Biochemist: The target is a bacterial Mov34/MPN/PAD-1 family protein: MISIPKKIIEKIAEHAKRDYPIEACGYLTGKDGVVSDIIKMTNTDKSNEHFSFDPNEQFQAVKYARSRGESLIAVYHSHPETPARMSKEDIRLANDVNMKYIIYSVKDDDIKCFSIDKDKNVSEVKIAPV

The starting antibody Fv is: VH: EVQLQQSGAELVKPGASVKLSCTASGFKFTDHNIHWVKQRPEQGLEWIGRISPNILIAKYDPKFQGKATITADTSSNTAYLQLSSLTSEDTAVYYCARLANVFYWGQGTTLTVSS VL: DIVLTQSQKFMSTSVGDRVSVTCKASQNVYIMLAWYQQKPGQSPKALIYSASTRASGVPDRFTGSGSGTDFTLTISNVQSEDLAEYFCQQSFLFPYTFGGGTKLEIK

This is the structural model for those sequences.
């Protein structure tokens, strides 16, 4: 289970719709499975099918989370034209077993959260809106 | 064969409440939001709100706050629209719709509020 | 709320003509705009989404254009079955909103 403020869920959706058809991406900060803030990130791939972070932005995101006594607990990205499910590419690139992976589908106006183990098995994680 | 099957027409008295249903088939119910739309001949189409069945959050147009309650039952793949304190202004056709880039609509439910 | 204005409530045309239905948003909705067709006694049917993408099964004589605040639905080679009301709808911000509609009559 991951607890996400309703306003942050709304900010993910707005980011995704503004950047459509390019994949929006970013981080959620928090601790103990409770999200407290969102960091919108630049998709350097400028693609509707994949995303990459700018390394300098990644470093600043880690610094920001640490300055709040928190960590980056989720990464999010949008699917402009497909459902909120991890694609084969999403799974291939998901290497942090402690990270939650959030997908917002613009097509379906839908949000889901996933975890992945070291063997690349994907599990759905319930989002608890607060 | 995605389908949204809505409950039948309702005739109700002012001051009562009504609960309209929308049963989904042909897709995974928790993957998609269900929206509700009101239609009157002179006022056109009005978005009431939607529910996200996976997180059970409803969002409303402020005009319907307190009038409408949107819920979902994932065990029956059914979304509900409850309307309270009915008046003649609530007489309309009510649609449920699934969003997939664009709305895919149910057949509509006619509600008549009359003394 | 984002107001969508369809300035022409009624349009009349002939089979084979080209007609354009306009929709103006009160603020930028980017390309998050859809068009629907509704015939009497029927539910709305999807025509266009994301400003210019045809929904599945929609004839190519229906085209959508525009972005930001100004959008157009164009019907080329109008057919008798195109007698309907046409609505735009924005999905950028809640509450989602609809245009007031344009009724197309065919002489």
């Amino acid at each position: 289970m991951i607890s996400i403020p309703k306003k942050i869920i709304e900010k993910i959706a707005e980011h995704a719709k503004r950047d459509y058809p390019i994949e929006a991406c970013g981080y959620l900060t928090g601790k103990d499975g409770v999200v407290s803030d969102i960091i919108k990130m630049t998709n350097t791939d400028k693609s509707n099918e994949h995303f990459s972070f700018d390394p300098n932005e990644q470093f600043q995101a880690v610094k920001y989370a640490r300055s709040r006594g928190e960590s980056l607990i989720a990464v999010y990205h949008s699917h402009p034209e497909t459902p909120a499910r991890m694609s084969k590419e999403d799974i291939r690139l998901a290497n942090d077993v402690n990270m939650k992976y959030i997908i917002y589908s613009v097509k379906d106006d839908d949000i889901k959260c996933f975890s992945i183990d070291k063997d690349k098995n994907v599990s759905e994680v319930k989002i608890a809106p607060v | 064969e995605v389908q949204l099957q809505q409950s039948g027409a309702e005739l109700v008295k002012p001051g009562a409440s009504v609960k309209l249903s929308c049963t989904a088939s042909g897709f995974k119910f928790t993957d998609h939001n269900i929206h509700w739309v009101k239609q009157r001949p002179e006022q056109g189409l009005e978005w009431i709100g939607r529910i996200s069945p996976n997180i059970l959050i409803a969002k409303y147009d402020p005009k319907f706050q307190g009038k409408a309650t949107i819920t979902a039952d994932t065990s029956s793949n059914t979304a509900y629209l409850q309307l309270s304190s009915l008046t003649s202004e609530d007489t309309a056709v009510y649609y449920c719709a699934r969003l997939a880039n664009v709305f895919y609509w149910g057949q509509g439910t006619t509600l008549t509020v009359s003394s | 709320d984002i107001v969508l204005t369809q300035s022409q409530k009624f349009m009349s045309t002939s089979v084979g003509d080209r007609v354009s239905v306009t929709c103006k948003a009160s603020q930028n909705v980017y390309i998050m705009l859809a068009w629907y067709q509704q015939k009497p006694g029927q539910s709305p049917k999807a025509l266009i989404y994301s400003a210019s993408t045809r929904a599945s099964g929609v004839p190519d004589r229906f085209t959508g254009s525009g972005s930001g605040t100004d959008f157009t639905l164009t019907i080329s080679n109008v057919q008798s079955e195109d007698l309907a009301e046409y609505f735009c709808q924005q999905s950028f911000l809640f509450p989602y909103t609809f245009g007031g509609g344009t009724k197309l009559e065919i002489k």

How does it sit?

Structural biologist: The heavy chain meets the target's D108–K112 stretch, while the light chain lies against its K17, R18 and Y20. Numbering runs sequentially along each chain, and residues not marked heavy or light are the target's. Every structure and binding effect here is computed, not measured.

Biochemist: The first round is heavy N101G + light M32L. The asparagine touches and hydrogen-bonds to K107; the methionine contacts K17 and Y20. Is this a worse binder?

Structural biologist: No, it is predicted to bind better and becomes the parent sequence. Heavy G101 hydrogen-bonds through its backbone to D108, and light L32 keeps Y20. Glycine may let CDR-H3 settle differently, but either substitution could be responsible.

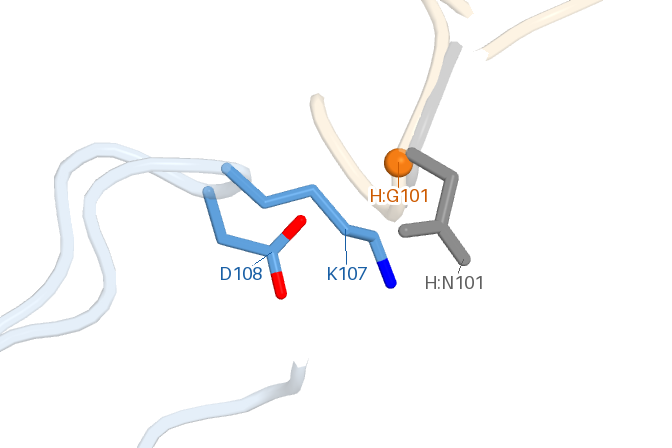
Heavy N101G near K107 and D108, with the old binder overlaid on the new pose: old side chain gray, new orange, target blue. Only one of the repeated predictions is pictured each time, with dashes for its possible hydrogen bonds; a bond that most other predictions lack is treated as absent in the text.

Biochemist: Heavy N54 bonds to the I111 backbone, and heavy L99 rests on D108. Might heavy N54R + L99Y bind more poorly?

Structural biologist: Yes, poorer binding is expected. The tyrosine keeps D108. The arginine forms salt bridges with D110 and E124, but sits near positive K112, and heavy K28 loses E124, perhaps cancelling the gain.

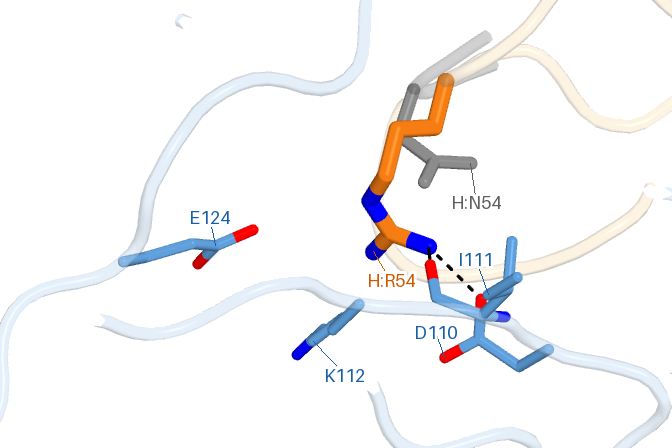
Heavy N54R with D110, I111, K112 and E124.

Biochemist: Heavy N33 hydrogen-bonds to D109, heavy R50 pairs with its charge, and light L93 grazes K17. Does heavy N33I + heavy R50Q + light L93R compromise binding?

Structural biologist: Yes, severely, by prediction. No reliable pose emerges. Stripping D109 of two polar partners is a plausible cause, though arginine near K17 could also hurt.

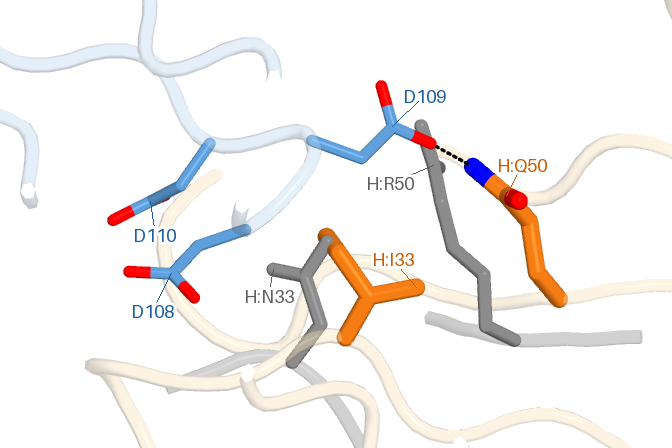
Heavy N33I + R50Q with D108, D109 and D110.

Biochemist: Heavy I57 contacts K6 and P129; light Y30 contacts Y20 and P21. Is heavy I57L + light Y30K a better binder?

Structural biologist: Yes, the prediction improves, and both carry forward. The leucine lies against helix residues K6 and I9, while the lysine touches Y20 and bonds to its backbone. Either the nonpolar fit or the new bond could help.

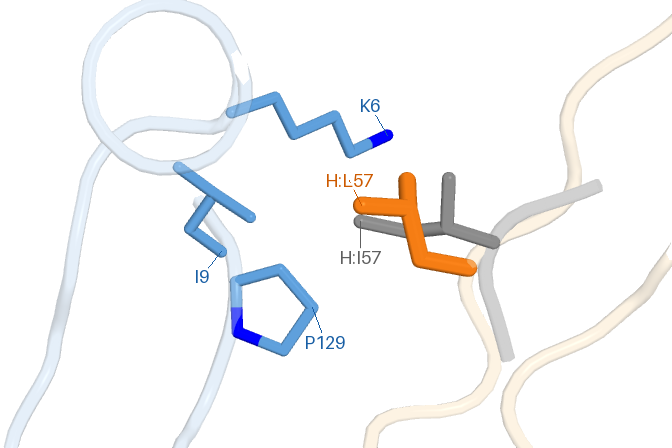
Heavy I57L with K6, I9 and P129.

Biochemist: Heavy N54 now touches K112 as well as bonding to I111, and heavy A100 skims K107 and D108. Is heavy N54R + A100S worse than the parent sequence?

Structural biologist: Yes, it is modelled as weaker. Serine adds no contact. Arginine reaches E124 but gives up the I111 bond and again approaches K112, suggesting repulsion.

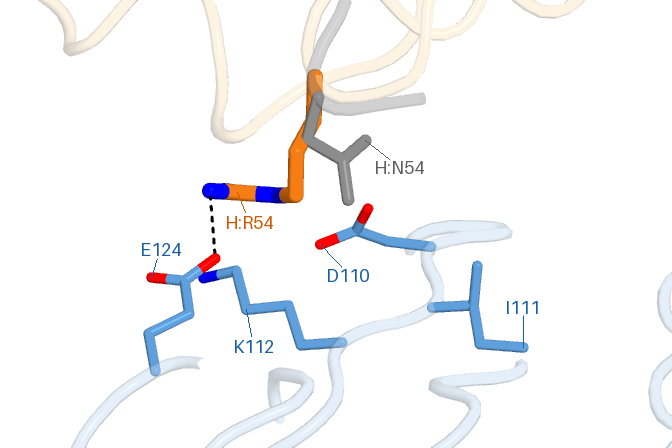
Heavy N54R with D110, I111, K112 and E124.

Biochemist: Heavy L99 sits on D108, and light L32 against Y20 and V106. Might heavy L99K + light L32W bind more poorly?

Structural biologist: Yes, far poorer binding is expected, with no dependable pose. Tryptophan may be too bulky there, or lysine may be unwelcome near K107.

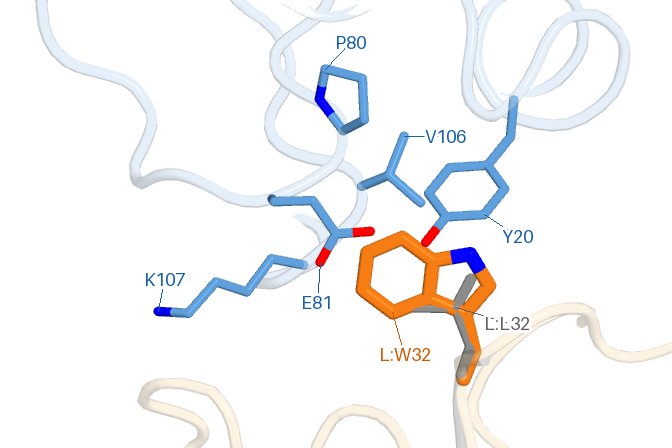
Light L32W overlaid on the earlier pose, with Y20, E81, V106 and K107.

Biochemist: Heavy R50 holds D109, light L32 contacts Y20 and V106, and light F94 brushes K17 and D109. Does heavy R50F + light L32Q + light F94M compromise binding?

Structural biologist: Yes, the computed loss is large. Methionine stays marginal, and glutamine loses V106. Phenylalanine cannot replace the salt bridge, and heavy N33 also loses a bond to D109. I suspect that disruption, though it isn't isolated.

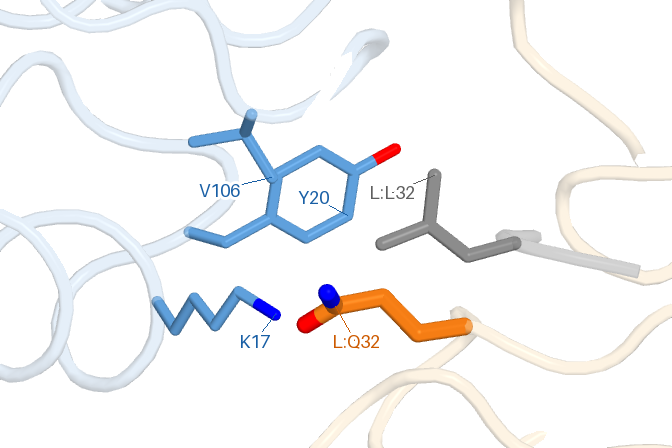
Light L32Q with K17, Y20 and V106.

Biochemist: Heavy G101 bonds to D108, and light K30 to the Y20 backbone. Is heavy G101Q + light K30H a better binder?

Structural biologist: No, it is predicted to be poorer. Glutamine keeps the D108 bond and adds contact with K107. Histidine still touches Y20 but loses the backbone bond, which may outweigh that addition.

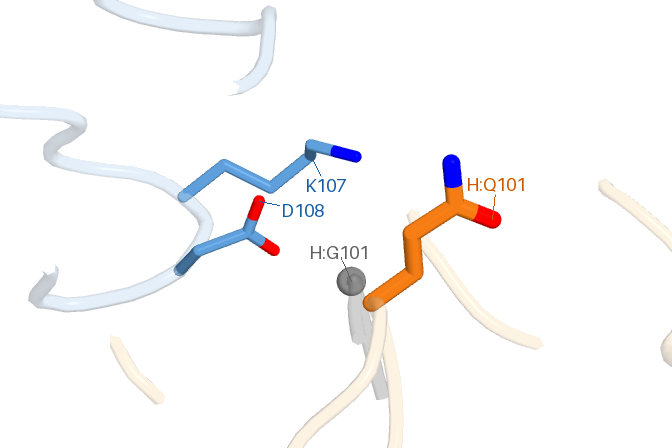
Heavy G101Q with K107 and D108.

Biochemist: Heavy N54 still meets I111 and K112, and heavy L99 meets D108. Is heavy N54R + L99Y worse on this parent sequence?

Structural biologist: Yes, much worse in the model. Tyrosine touches D108 and D109, and arginine pairs with D110 and E124 beside K112. However, hydrogen bonds to I111, K112 and D108 disappear, so the salt bridges may come at the expense of fit.

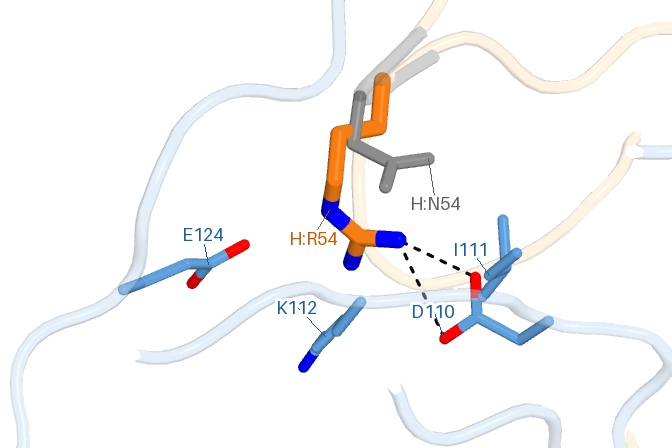
Heavy N54R with D110, I111, K112 and E124.

Biochemist: Heavy S52 and F103 have no stable target contact, while heavy L99 leans on D108. Might heavy S52N + L99Y + F103M bind more poorly?

Structural biologist: No, it should bind better, and it becomes the parent sequence. Heavy N52 hydrogen-bonds to D110, and heavy N54 switches from I111 to E124. Tyrosine keeps D108; methionine makes no steady contact. The new bonds may explain the gain, and tyrosine's success in this company casts suspicion on heavy N54R in the earlier pairings.

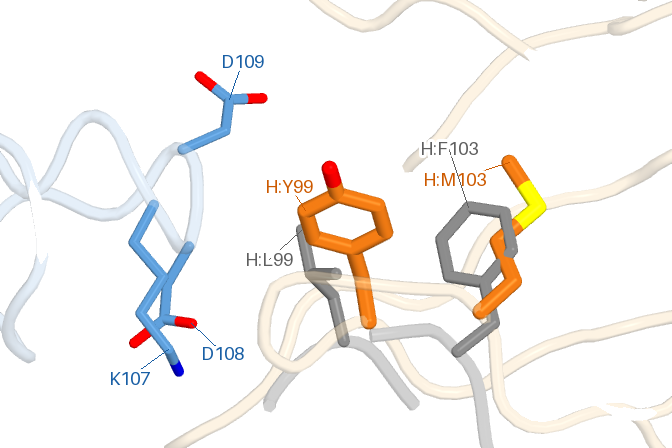
Heavy L99Y + F103M with K107, D108 and D109.

Biochemist: Heavy Y99 lies on D108, and light F94 now on D109. Does heavy Y99D + light F94L compromise binding?

Structural biologist: Yes, a steep drop is predicted. Both contacts largely vanish, and heavy N33 loses a bond to D109. The smaller side chains probably cover too little, and aspartate brings negative charge to an acidic patch.

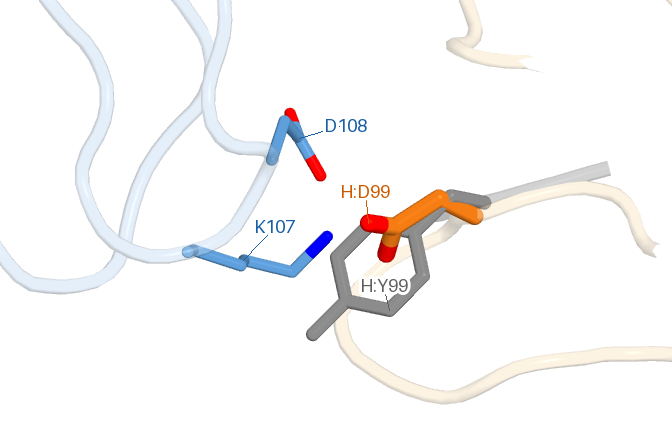
Heavy Y99D with K107 and D108.

Biochemist: Heavy Y99 and G101 both engage D108. Is heavy Y99F + G101D a better binder?

Structural biologist: No, it is computed to be weaker. Phenylalanine only grazes the loop. Aspartate gains a salt bridge with K107, but loses the D108 bond and probably repels that residue. Heavy D31 and light K30 also lose polar contacts.

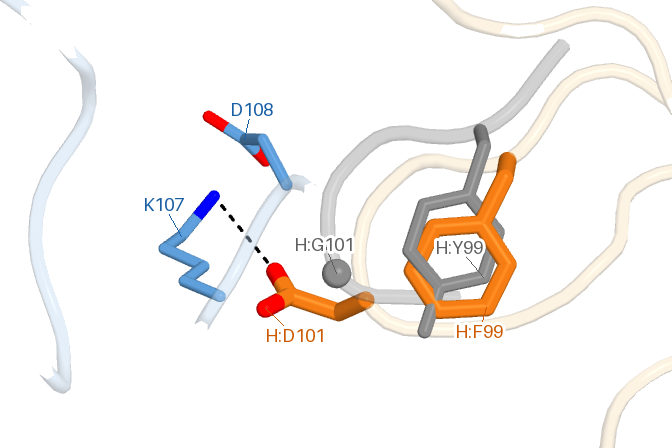
Heavy G101D + Y99F with K107 and D108.

Biochemist: Heavy Y99 contacts D108, and light S50 scarcely reaches E81. Is heavy Y99H + light S50N worse?

Structural biologist: Yes, predicted binding falls. Histidine keeps D108 and asparagine bonds to E81, while light L32 loses V106. These contacts don't clearly explain the decline.

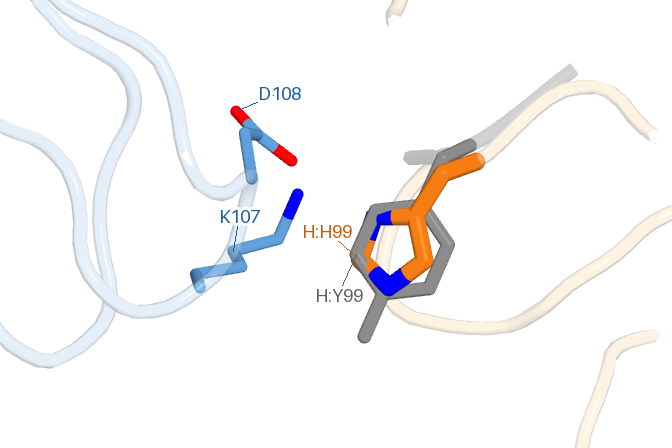
Heavy Y99H with K107 and D108.

Biochemist: Heavy N52 bonds to D110, and light L32 touches Y20 and V106. Might heavy N52I + light L32Y bind more poorly?

Structural biologist: Yes, much poorer binding is expected. Isoleucine cannot keep the D110 bond. Tyrosine adds a bond to the K17 backbone, but light K30 loses its bond to Y20, and heavy N54 its bond to E124. Lost polar pairing and extra bulk may both contribute.

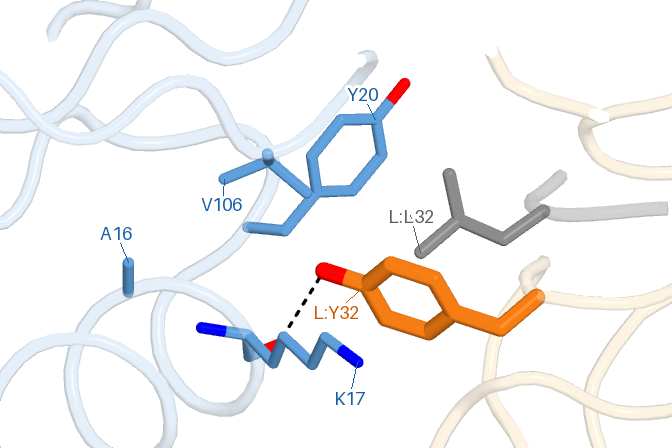
Light L32Y with K17, Y20 and V106.

Biochemist: Which design is best overall?

Structural biologist: The one from round ten, with heavy S52N + I57L + L99Y + N101G + F103M and light Y30K + M32L. It has a confidently modelled interface and is predicted to bind far better than the start: VH: EVQLQQSGAELVKPGASVKLSCTASGFKFTDHNIHWVKQRPEQGLEWIGRINPNILLAKYDPKFQGKATITADTSSNTAYLQLSSLTSEDTAVYYCARYAGVMYWGQGTTLTVSS VL: DIVLTQSQKFMSTSVGDRVSVTCKASQNVKILLAWYQQKPGQSPKALIYSASTRASGVPDRFTGSGSGTDFTLTISNVQSEDLAEYFCQQSFLFPYTFGGGTKLEIK

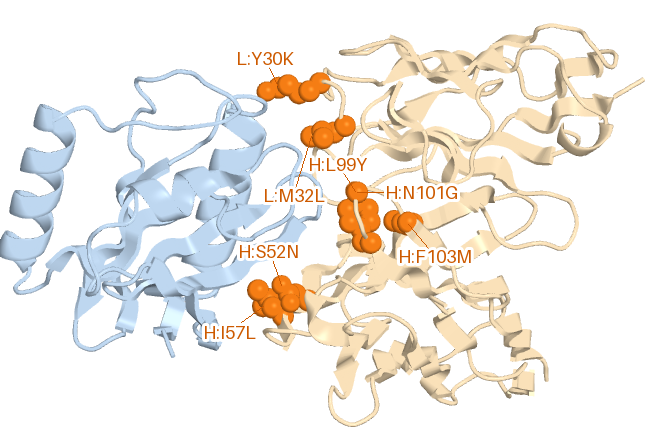
The final complex, target pale blue and binder pale orange, with side chains that differ from the start as orange spheres.

Biochemist: What does this target want?

Structural biologist: The predictions favor polar partners for its acidic residues: heavy N33 and R50 for D109, heavy N52 for D110, and heavy N54 for E124, alongside heavy D31 pairing with K112. Around D108 they favor heavy Y99 and the small heavy G101. Aliphatic side chains suit heavy 55 against I127 and P129, heavy 57 against K6 and I9, and light 32 against Y20 and V106. Light K30 supplies bonds to the R18 and Y20 backbone, while light F92 and F94 cover K17 and D109.

They disfavor removing the polar partners of D109 or D110, arginine at heavy 54, charge at heavy 99, larger residues at heavy 101, and aromatic or polar replacements at light 32. Since substitutions always came in groups, each preference remains an inference.